# Side-chain swaps in a minibinder against phosphoribosyl-AMP cyclohydrolase

The target was phosphoribosyl-AMP cyclohydrolase, an enzyme of histidine biosynthesis. Its site consisted of largely hydrophobic strands, bordered by basic loops and an aspartate-rich loop. The binder was a helical protein of 65 residues. All structures and binding effects described here were computed rather than measured, and may be mistaken.

Target sequence: MKDWLDEIHWNSDGLVPAIAQDRKTGRVLMMAWMNREALSLTASENRAIYWSRSRGKLWRKGEESGHVQKLHELRLDCDADVIILMVEQIGGIACHTGRESCFYRVYEQSGWKTVDPVLKDPDAIYPAGH

Starting binder sequence: GPPDMEALKDFDPPMQQLLRELVAARTIPELIAVTRRAMARFPNDPDLQSFGRLLLRHLERMARQ

A model of the two together, with the target as the first chain:
Amino acid sequence: MKDWLDEIHWNSDGLVPAIAQDRKTGRVLMMAWMNREALSLTASENRAIYWSRSRGKLWRKGEESGHVQKLHELRLDCDADVIILMVEQIGGIACHTGRESCFYRVYEQSGWKTVDPVLKDPDAIYPAGH
Amino acid sequence: GPPDMEALKDFDPPMQQLLRELVAARTIPELIAVTRRAMARFPNDPDLQSFGRLLLRHLERMARQ
């Protein structure tokens, strides 16, 4: 389990930037920091958990409001320096997304797997006029 | 529902402005334009430059899809 976390290029504070995108629309929902514990818990609980630098503690997104970011897919960019969380925003978004080309490593169980570019989904990622 | 904006407190003001604009954008070209504009406006903000480069790389890969 810890082995897949060692592949991430953590910064000098032990953090990696993370981008949450809606799995169906591709909209950027937010950006935040993750440390090793936050990323480990995100994978095991299947929901977005971040690290709050200002509070020095875990931030379980949506725990109080109920607007949880349910994890659909956890990606590590090919340079291993940014995490992409493909999420379903509970209580929010119901649009479709699609992705073409680009390679990523996708978390499966306790390891990253390189994947071929995703073919364009009929649920196009540019719903508002692309 | 209001986005949980607590993550904004972890970022300096230029990054906070970028995050607000990204959440408001509706398309990948808008996300790219917002990010490029922020990087041009704040060339001496190292966090914004570093994050902006990572974000642009990701968005441009998405745009080719």

In the starting model, binder helix 1 lay against the target's Ser52 to Arg55 and Trp59. Helix 2 covered target Met31, while helix 4 reached from target Pro17 and Ile19 to the acidic Asp77, Asp79 and Asp81.

## The loop after helix 2, and helix 4

The first design carried Thr27→Gln, at a binder loop position with no stable target contact. It came out behind the start in the prediction and was set aside. The variant could not be placed on the target with confidence, so its contacts offered no explanation.

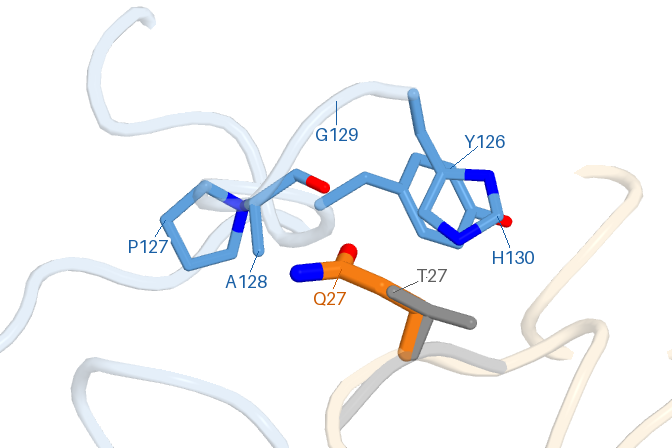
Thr27→Gln, with the old side chain in gray, the new one in orange and target residues Tyr126 to His130 in blue. Only one of the repeated predictions is pictured each time, with dashes for its possible hydrogen bonds; the discussion ignores those that don't recur across predictions.

Arg64→Tyr replaced a residue at the end of helix 4 that also lacked a lasting partner. The modelled interaction was about as strong as before, and arginine stayed. The binder shifted, but the tyrosine only grazed target Glu100, probably too lightly to matter.

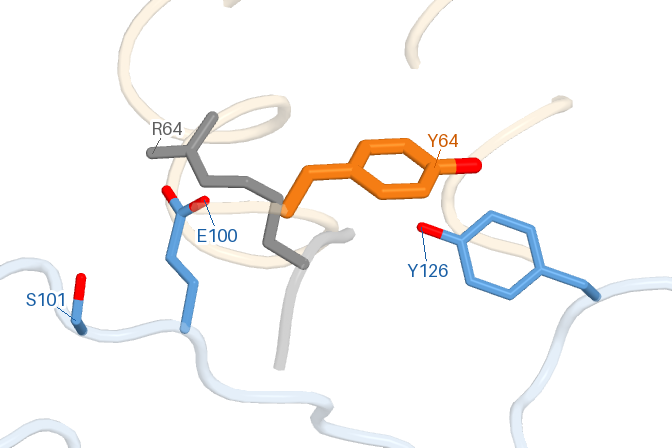
Arg64→Tyr, shown with target Glu100, Ser101 and Tyr126.

Earlier in helix 4, Ser50→Thr added a methyl group to a serine that had no consistent hold on the target. The predicted gain was large, and this became the best design so far. Threonine itself only brushed target Pro17. However, the binder repositioned: its Asp10 gained a salt bridge and a backbone hydrogen bond with target Arg53, and its Leu18 met target Met31. The benefit may have come from this wider reseating.

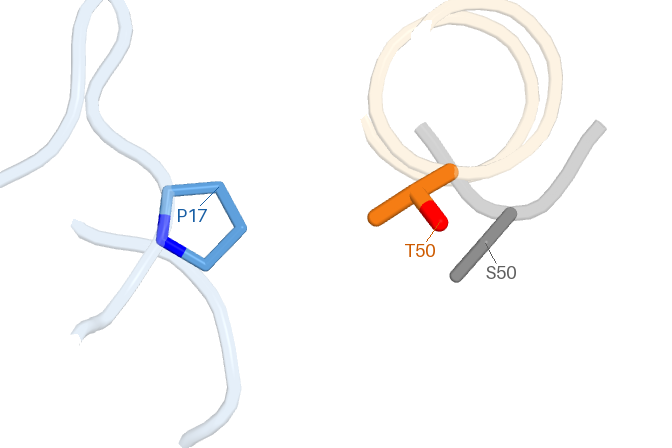
Ser50→Thr beside target Pro17.

With Thr50 in place, Leu54→Gly removed a helix 4 side chain that rested on target Pro17 and Val82. The modelled interaction got stronger, and the swap was carried forward. Glycine made only slight contact with target Asp77 and Val82, but the binder moved again. Its Asp47 settled against target Trp33, its Phe51 against Ile19 and its Arg57 against Cys78. Target Arg53 lost its recently added links to Asp10 and a salt bridge to Asp47. Glycine usually costs helix stability, so the room it left for neighbors to pack plausibly outweighed that cost.

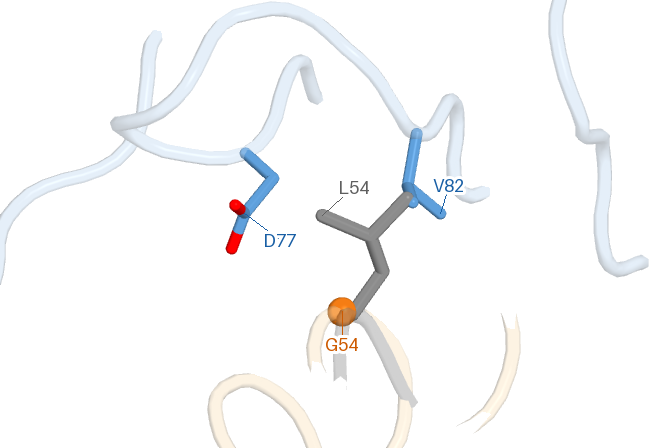
Leu54→Gly, with target Asp77 and Val82.

## The hydrophobic center and its margins

Ala24→Gln lengthened a helix 2 residue that just reached target Arg27. The predicted effect was negative relative to the best design so far, and alanine was retained. Glutamine made the same marginal contact, leaving the loss unexplained at the interface, although alanine's greater preference for helices may have mattered.

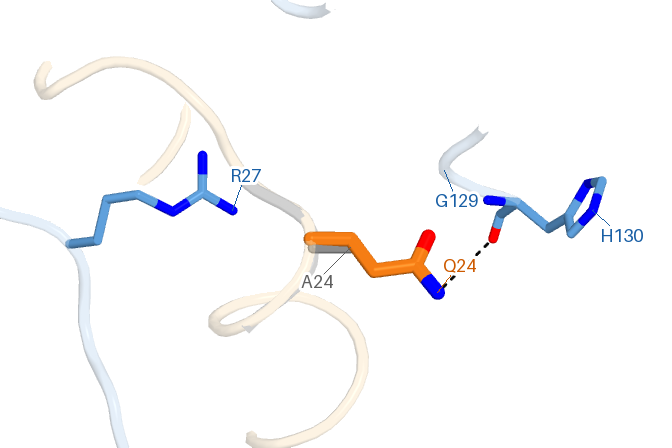
Ala24→Gln, shown with target Arg27, Gly129 and His130.

In the center, Phe51→Met exchanged a binder ring that lay across target Pro17, Ile19, Met31 and Trp33 for a flexible chain. The prediction was essentially unchanged, so phenylalanine stayed. Methionine kept all those partners except Trp33. Elsewhere, binder Ala25 gained a backbone hydrogen bond to target Arg27, and binder Leu18 left Met31. The patch appeared to accept either hydrophobic shape.

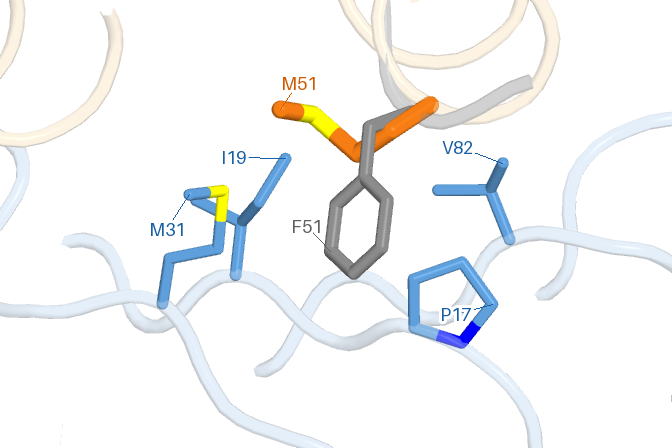
Phe51→Met among target Pro17, Ile19, Met31 and Val82.

Arg64→Lys preserved the positive charge at the end of helix 4, where arginine still had no regular target contact. There was no clear predicted gain or loss, and the swap was dropped. Lysine found no partner either, which, together with the tyrosine result, suggested a position outside the working interface.

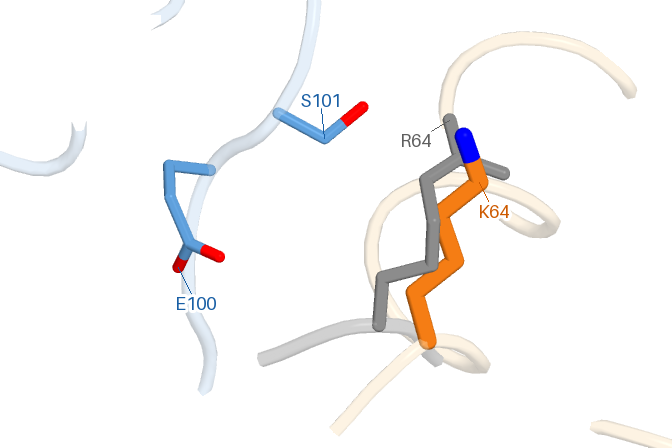
Arg64→Lys, with target Glu100 and Ser101.

## The polar loops and the Met31 surface

Asp10→Tyr altered a helix 1 residue that nestled against target Ser52 and Arg53. The aspartate hydrogen-bonded to the backbone of Arg53 and Ser54, and also to the Ser54 side chain. This design came out far behind in the prediction and was discarded. No reliable bound arrangement emerged for it. A compact carboxylate can accept several hydrogen bonds from a loop at once, which a bulky, neutral ring probably could not reproduce.

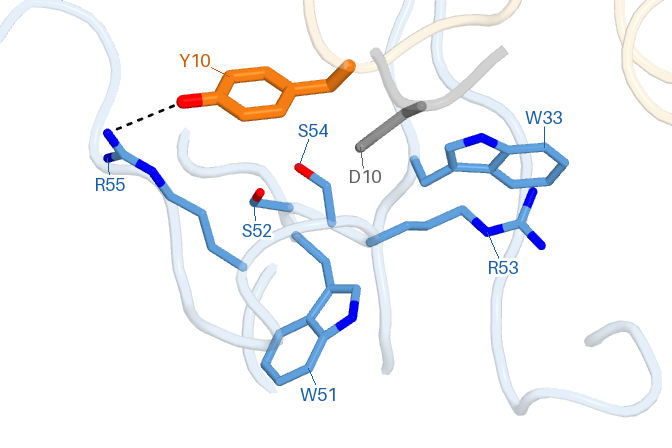
Asp10→Tyr, with target Trp33 and Trp51 to Arg55.

The next design combined Leu18→Trp in helix 2 with Arg57→Lys in helix 4. The leucine had touched target Met31, while the arginine lay against target Cys78 and formed salt bridges with Asp77 and Asp79. The pair came out about level in the prediction and was not kept. Both new residues preserved those contacts, though binder Leu19 lost touch with target Met30. Conserving hydrophobicity and charge may have sufficed, but opposing effects could also have cancelled.

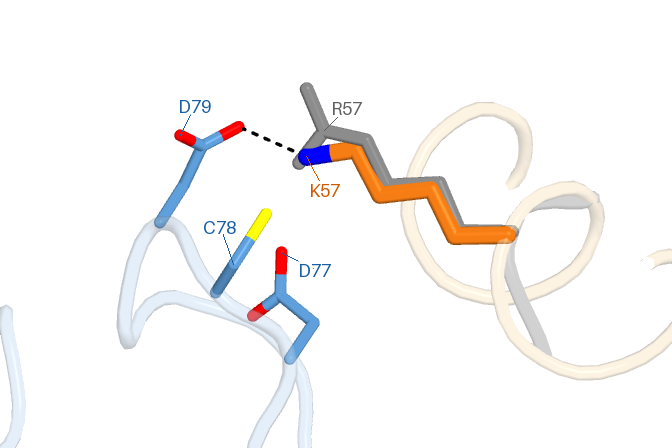
Arg57→Lys beside target Asp77, Cys78 and Asp79.

Leu18→Phe was paired with Leu31→Gln in helix 3, replacing binder leucines that contacted target Met31 and Val28, respectively. The predicted effect was positive, and both swaps entered the best design so far. Phenylalanine stayed on Met31, while glutamine traded the Val28 contact for a hydrogen bond to the backbone of target Gly26. Target Met30 gained contact with binder Ala7 and lost it with Leu19. Aromatic rings pack well against methionine, and an amide suits exposed backbone, so either swap or both could have contributed.

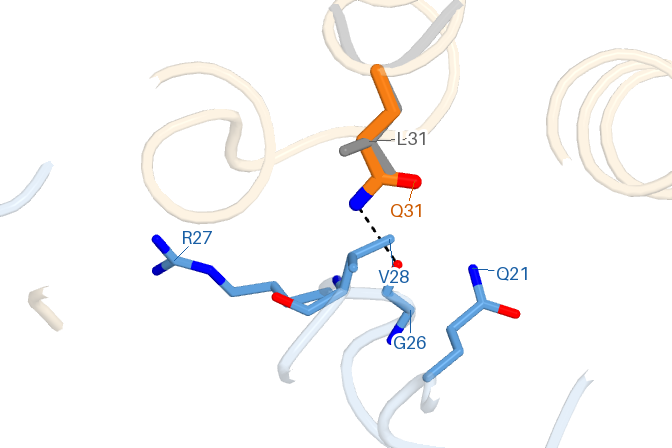
Leu31→Gln, with target Gln21, Gly26, Arg27 and Val28.

## The target's Arg27 edge and acidic loop

Arg26→Met removed a positive charge from a binder loop, where it sat close to the similarly charged target Arg27. The predicted effect was neutral, and the swap was not adopted. Methionine lay against Arg27, and binder Arg53 formed a salt bridge with target Asp79. The apparent repulsion had perhaps cost little, as is common for charges exposed to water.

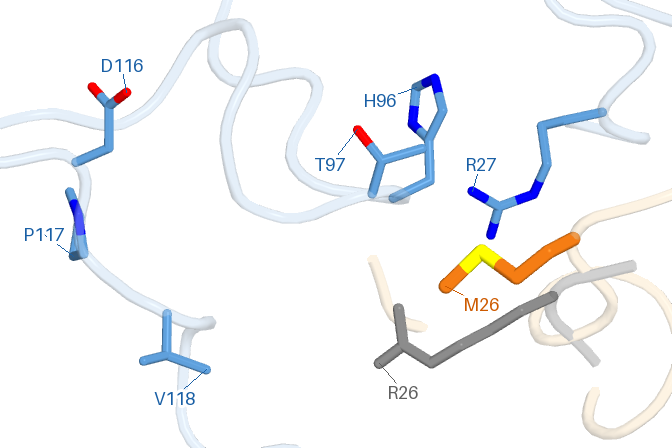
Arg26→Met, shown with target residues including Arg27, His96 and Thr97.

Arg26→Leu put a branched hydrocarbon at the same meeting of like charges. The modelled interaction held steady, leaving the best design so far unchanged. Leucine also contacted target Arg27, and the bridge from binder Arg53 to target Asp79 appeared again, seemingly with little net value.

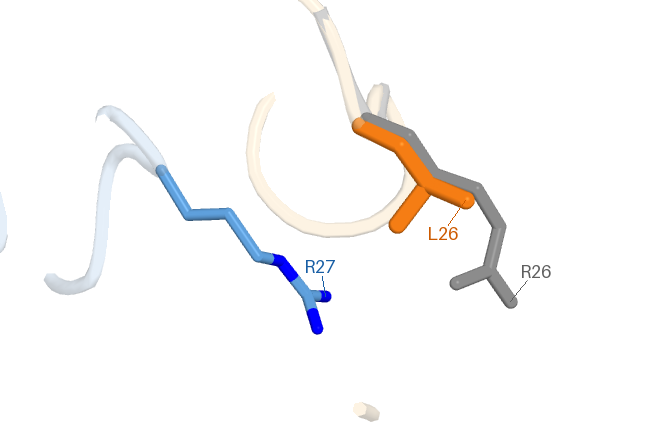
Arg26→Leu next to target Arg27.

At the acidic loop, Arg57→Asn shortened and neutralized the binder residue that paired with target Asp77 and Asp79 and touched Cys78. The design came out neither ahead nor behind in the prediction, and arginine remained. Asparagine hydrogen-bonded to Asp77, while binder Arg53, one helical turn away, took up salt bridges with both aspartates. That neighbor probably compensated for the missing charge.

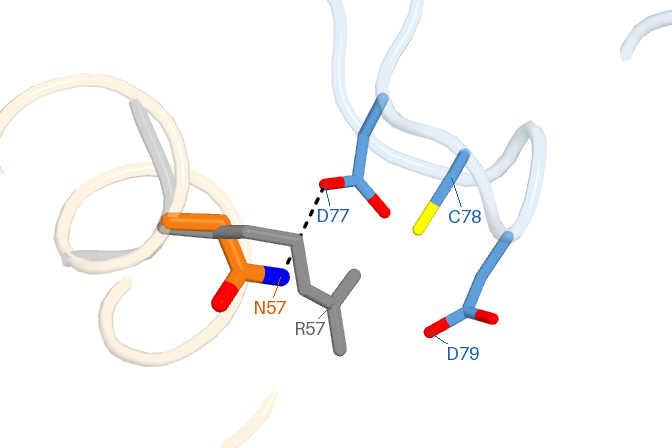
Arg57→Asn, with target Asp77, Cys78 and Asp79.

Arg26→Tyr placed an aromatic ring where the binder's arginine had faced target Arg27. Predicted binding hardly moved, and the swap was left out. The ring rested on Arg27, but apparently offered no more than the nonaromatic chains had.

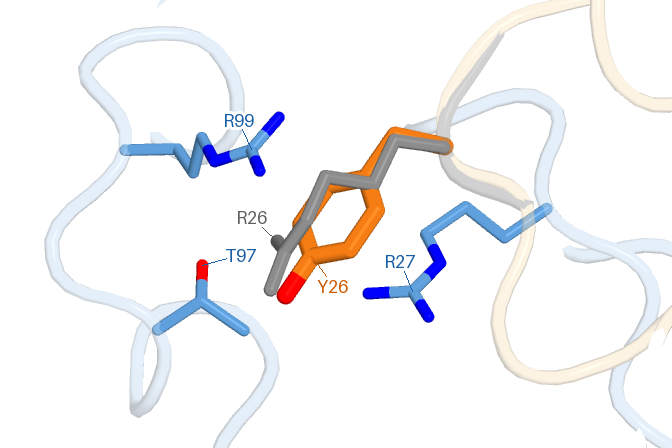
Arg26→Tyr, shown with target Arg27, Thr97 and Arg99.

Arg26→Ile replaced that same arginine near target Arg27 with a side chain branched close to the backbone. It roughly matched the best design so far in the prediction and was not retained. Isoleucine leaned on Arg27, and binder Arg53 again paired with target Asp79. Neither shape nor charge seemed to count for much at this position.

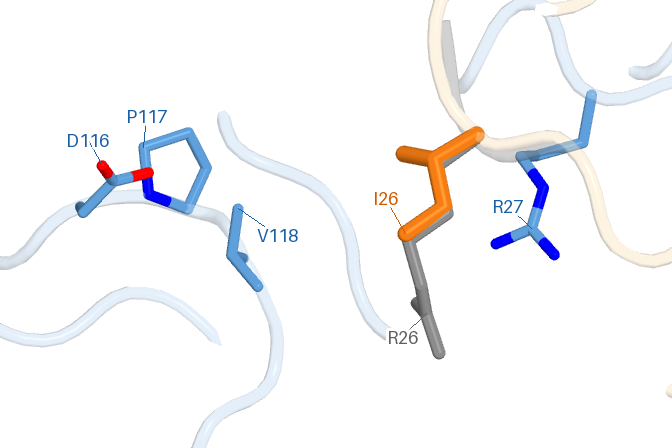
Arg26→Ile, with target Arg27, Asp116, Pro117 and Val118.

## Helices 2 and 4 across the strands

Leu22→Val and Gly54→Asn were made together. The binder's leucine had contacted target Val28 and Met31, while its glycine skimmed target Asp77 and Val82. The modelled interaction got weaker, and neither swap was kept. Valine retained both partners and asparagine pressed against Val82, but the binder shifted. Its Asp47 left target Trp33, its Phe51 left Ile19, and its Asp10 lost a hydrogen bond to Ser54 while gaining a backbone one to target Arg53. Binder Asp4 also met target Lys61, and binder Lys9 approached the like-charged target Arg55. Refilling position 54 may have undone the packing that glycine allowed, though the shorter valine could have shared responsibility.

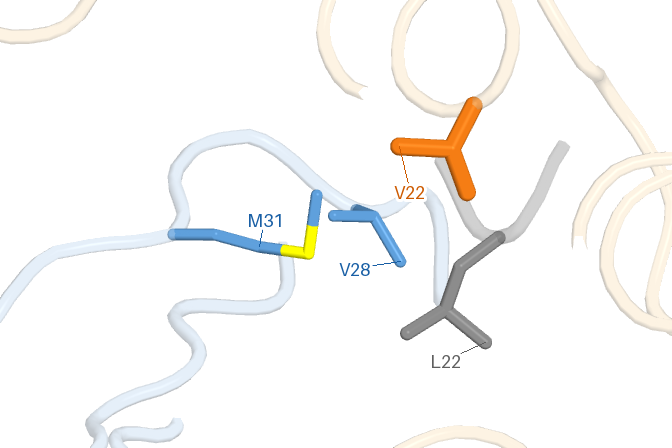
Leu22→Val beside target Val28 and Met31.

## The interface as a whole

The best design overall carried Leu18→Phe, Leu31→Gln, Ser50→Thr and Leu54→Gly. It came out far ahead of the start in the prediction, with a confidently modelled interface.

Final binder sequence: GPPDMEALKDFDPPMQQFLRELVAARTIPEQIAVTRRAMARFPNDPDLQTFGRGLLRHLERMARQ

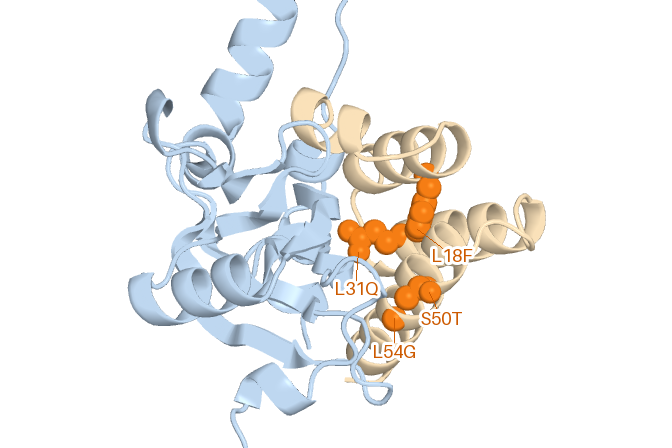
The final complex, with the target in pale blue, the binder in pale orange and the side chains that differ from the start as orange spheres.

The predictions favored a hydrophobic cover over target Met31 and its neighbors, supplied by binder Phe11, Met15, Phe18, Leu19, Leu22 and Phe51, with methionine about equally acceptable at 51. They preferred threonine at binder position 50 and glycine at 54, apparently for the way these seated helix 4. Phe18 and Gln31 were favored as a pair, offering a ring to target Met31 and a hydrogen bond to the Gly26 backbone.

At the target's loops, the predictions favored keeping binder Asp10 as a small hydrogen-bond acceptor for Arg53 and Ser54. The acidic loop kept a positive partner in the leading designs, supplied from binder position 57 or 53. Swaps at binder positions 26 and 64 made little difference. The predictions argued most strongly against tyrosine at 10, and also against glutamine at 24 or 27 and the combination of Val22 with Asn54.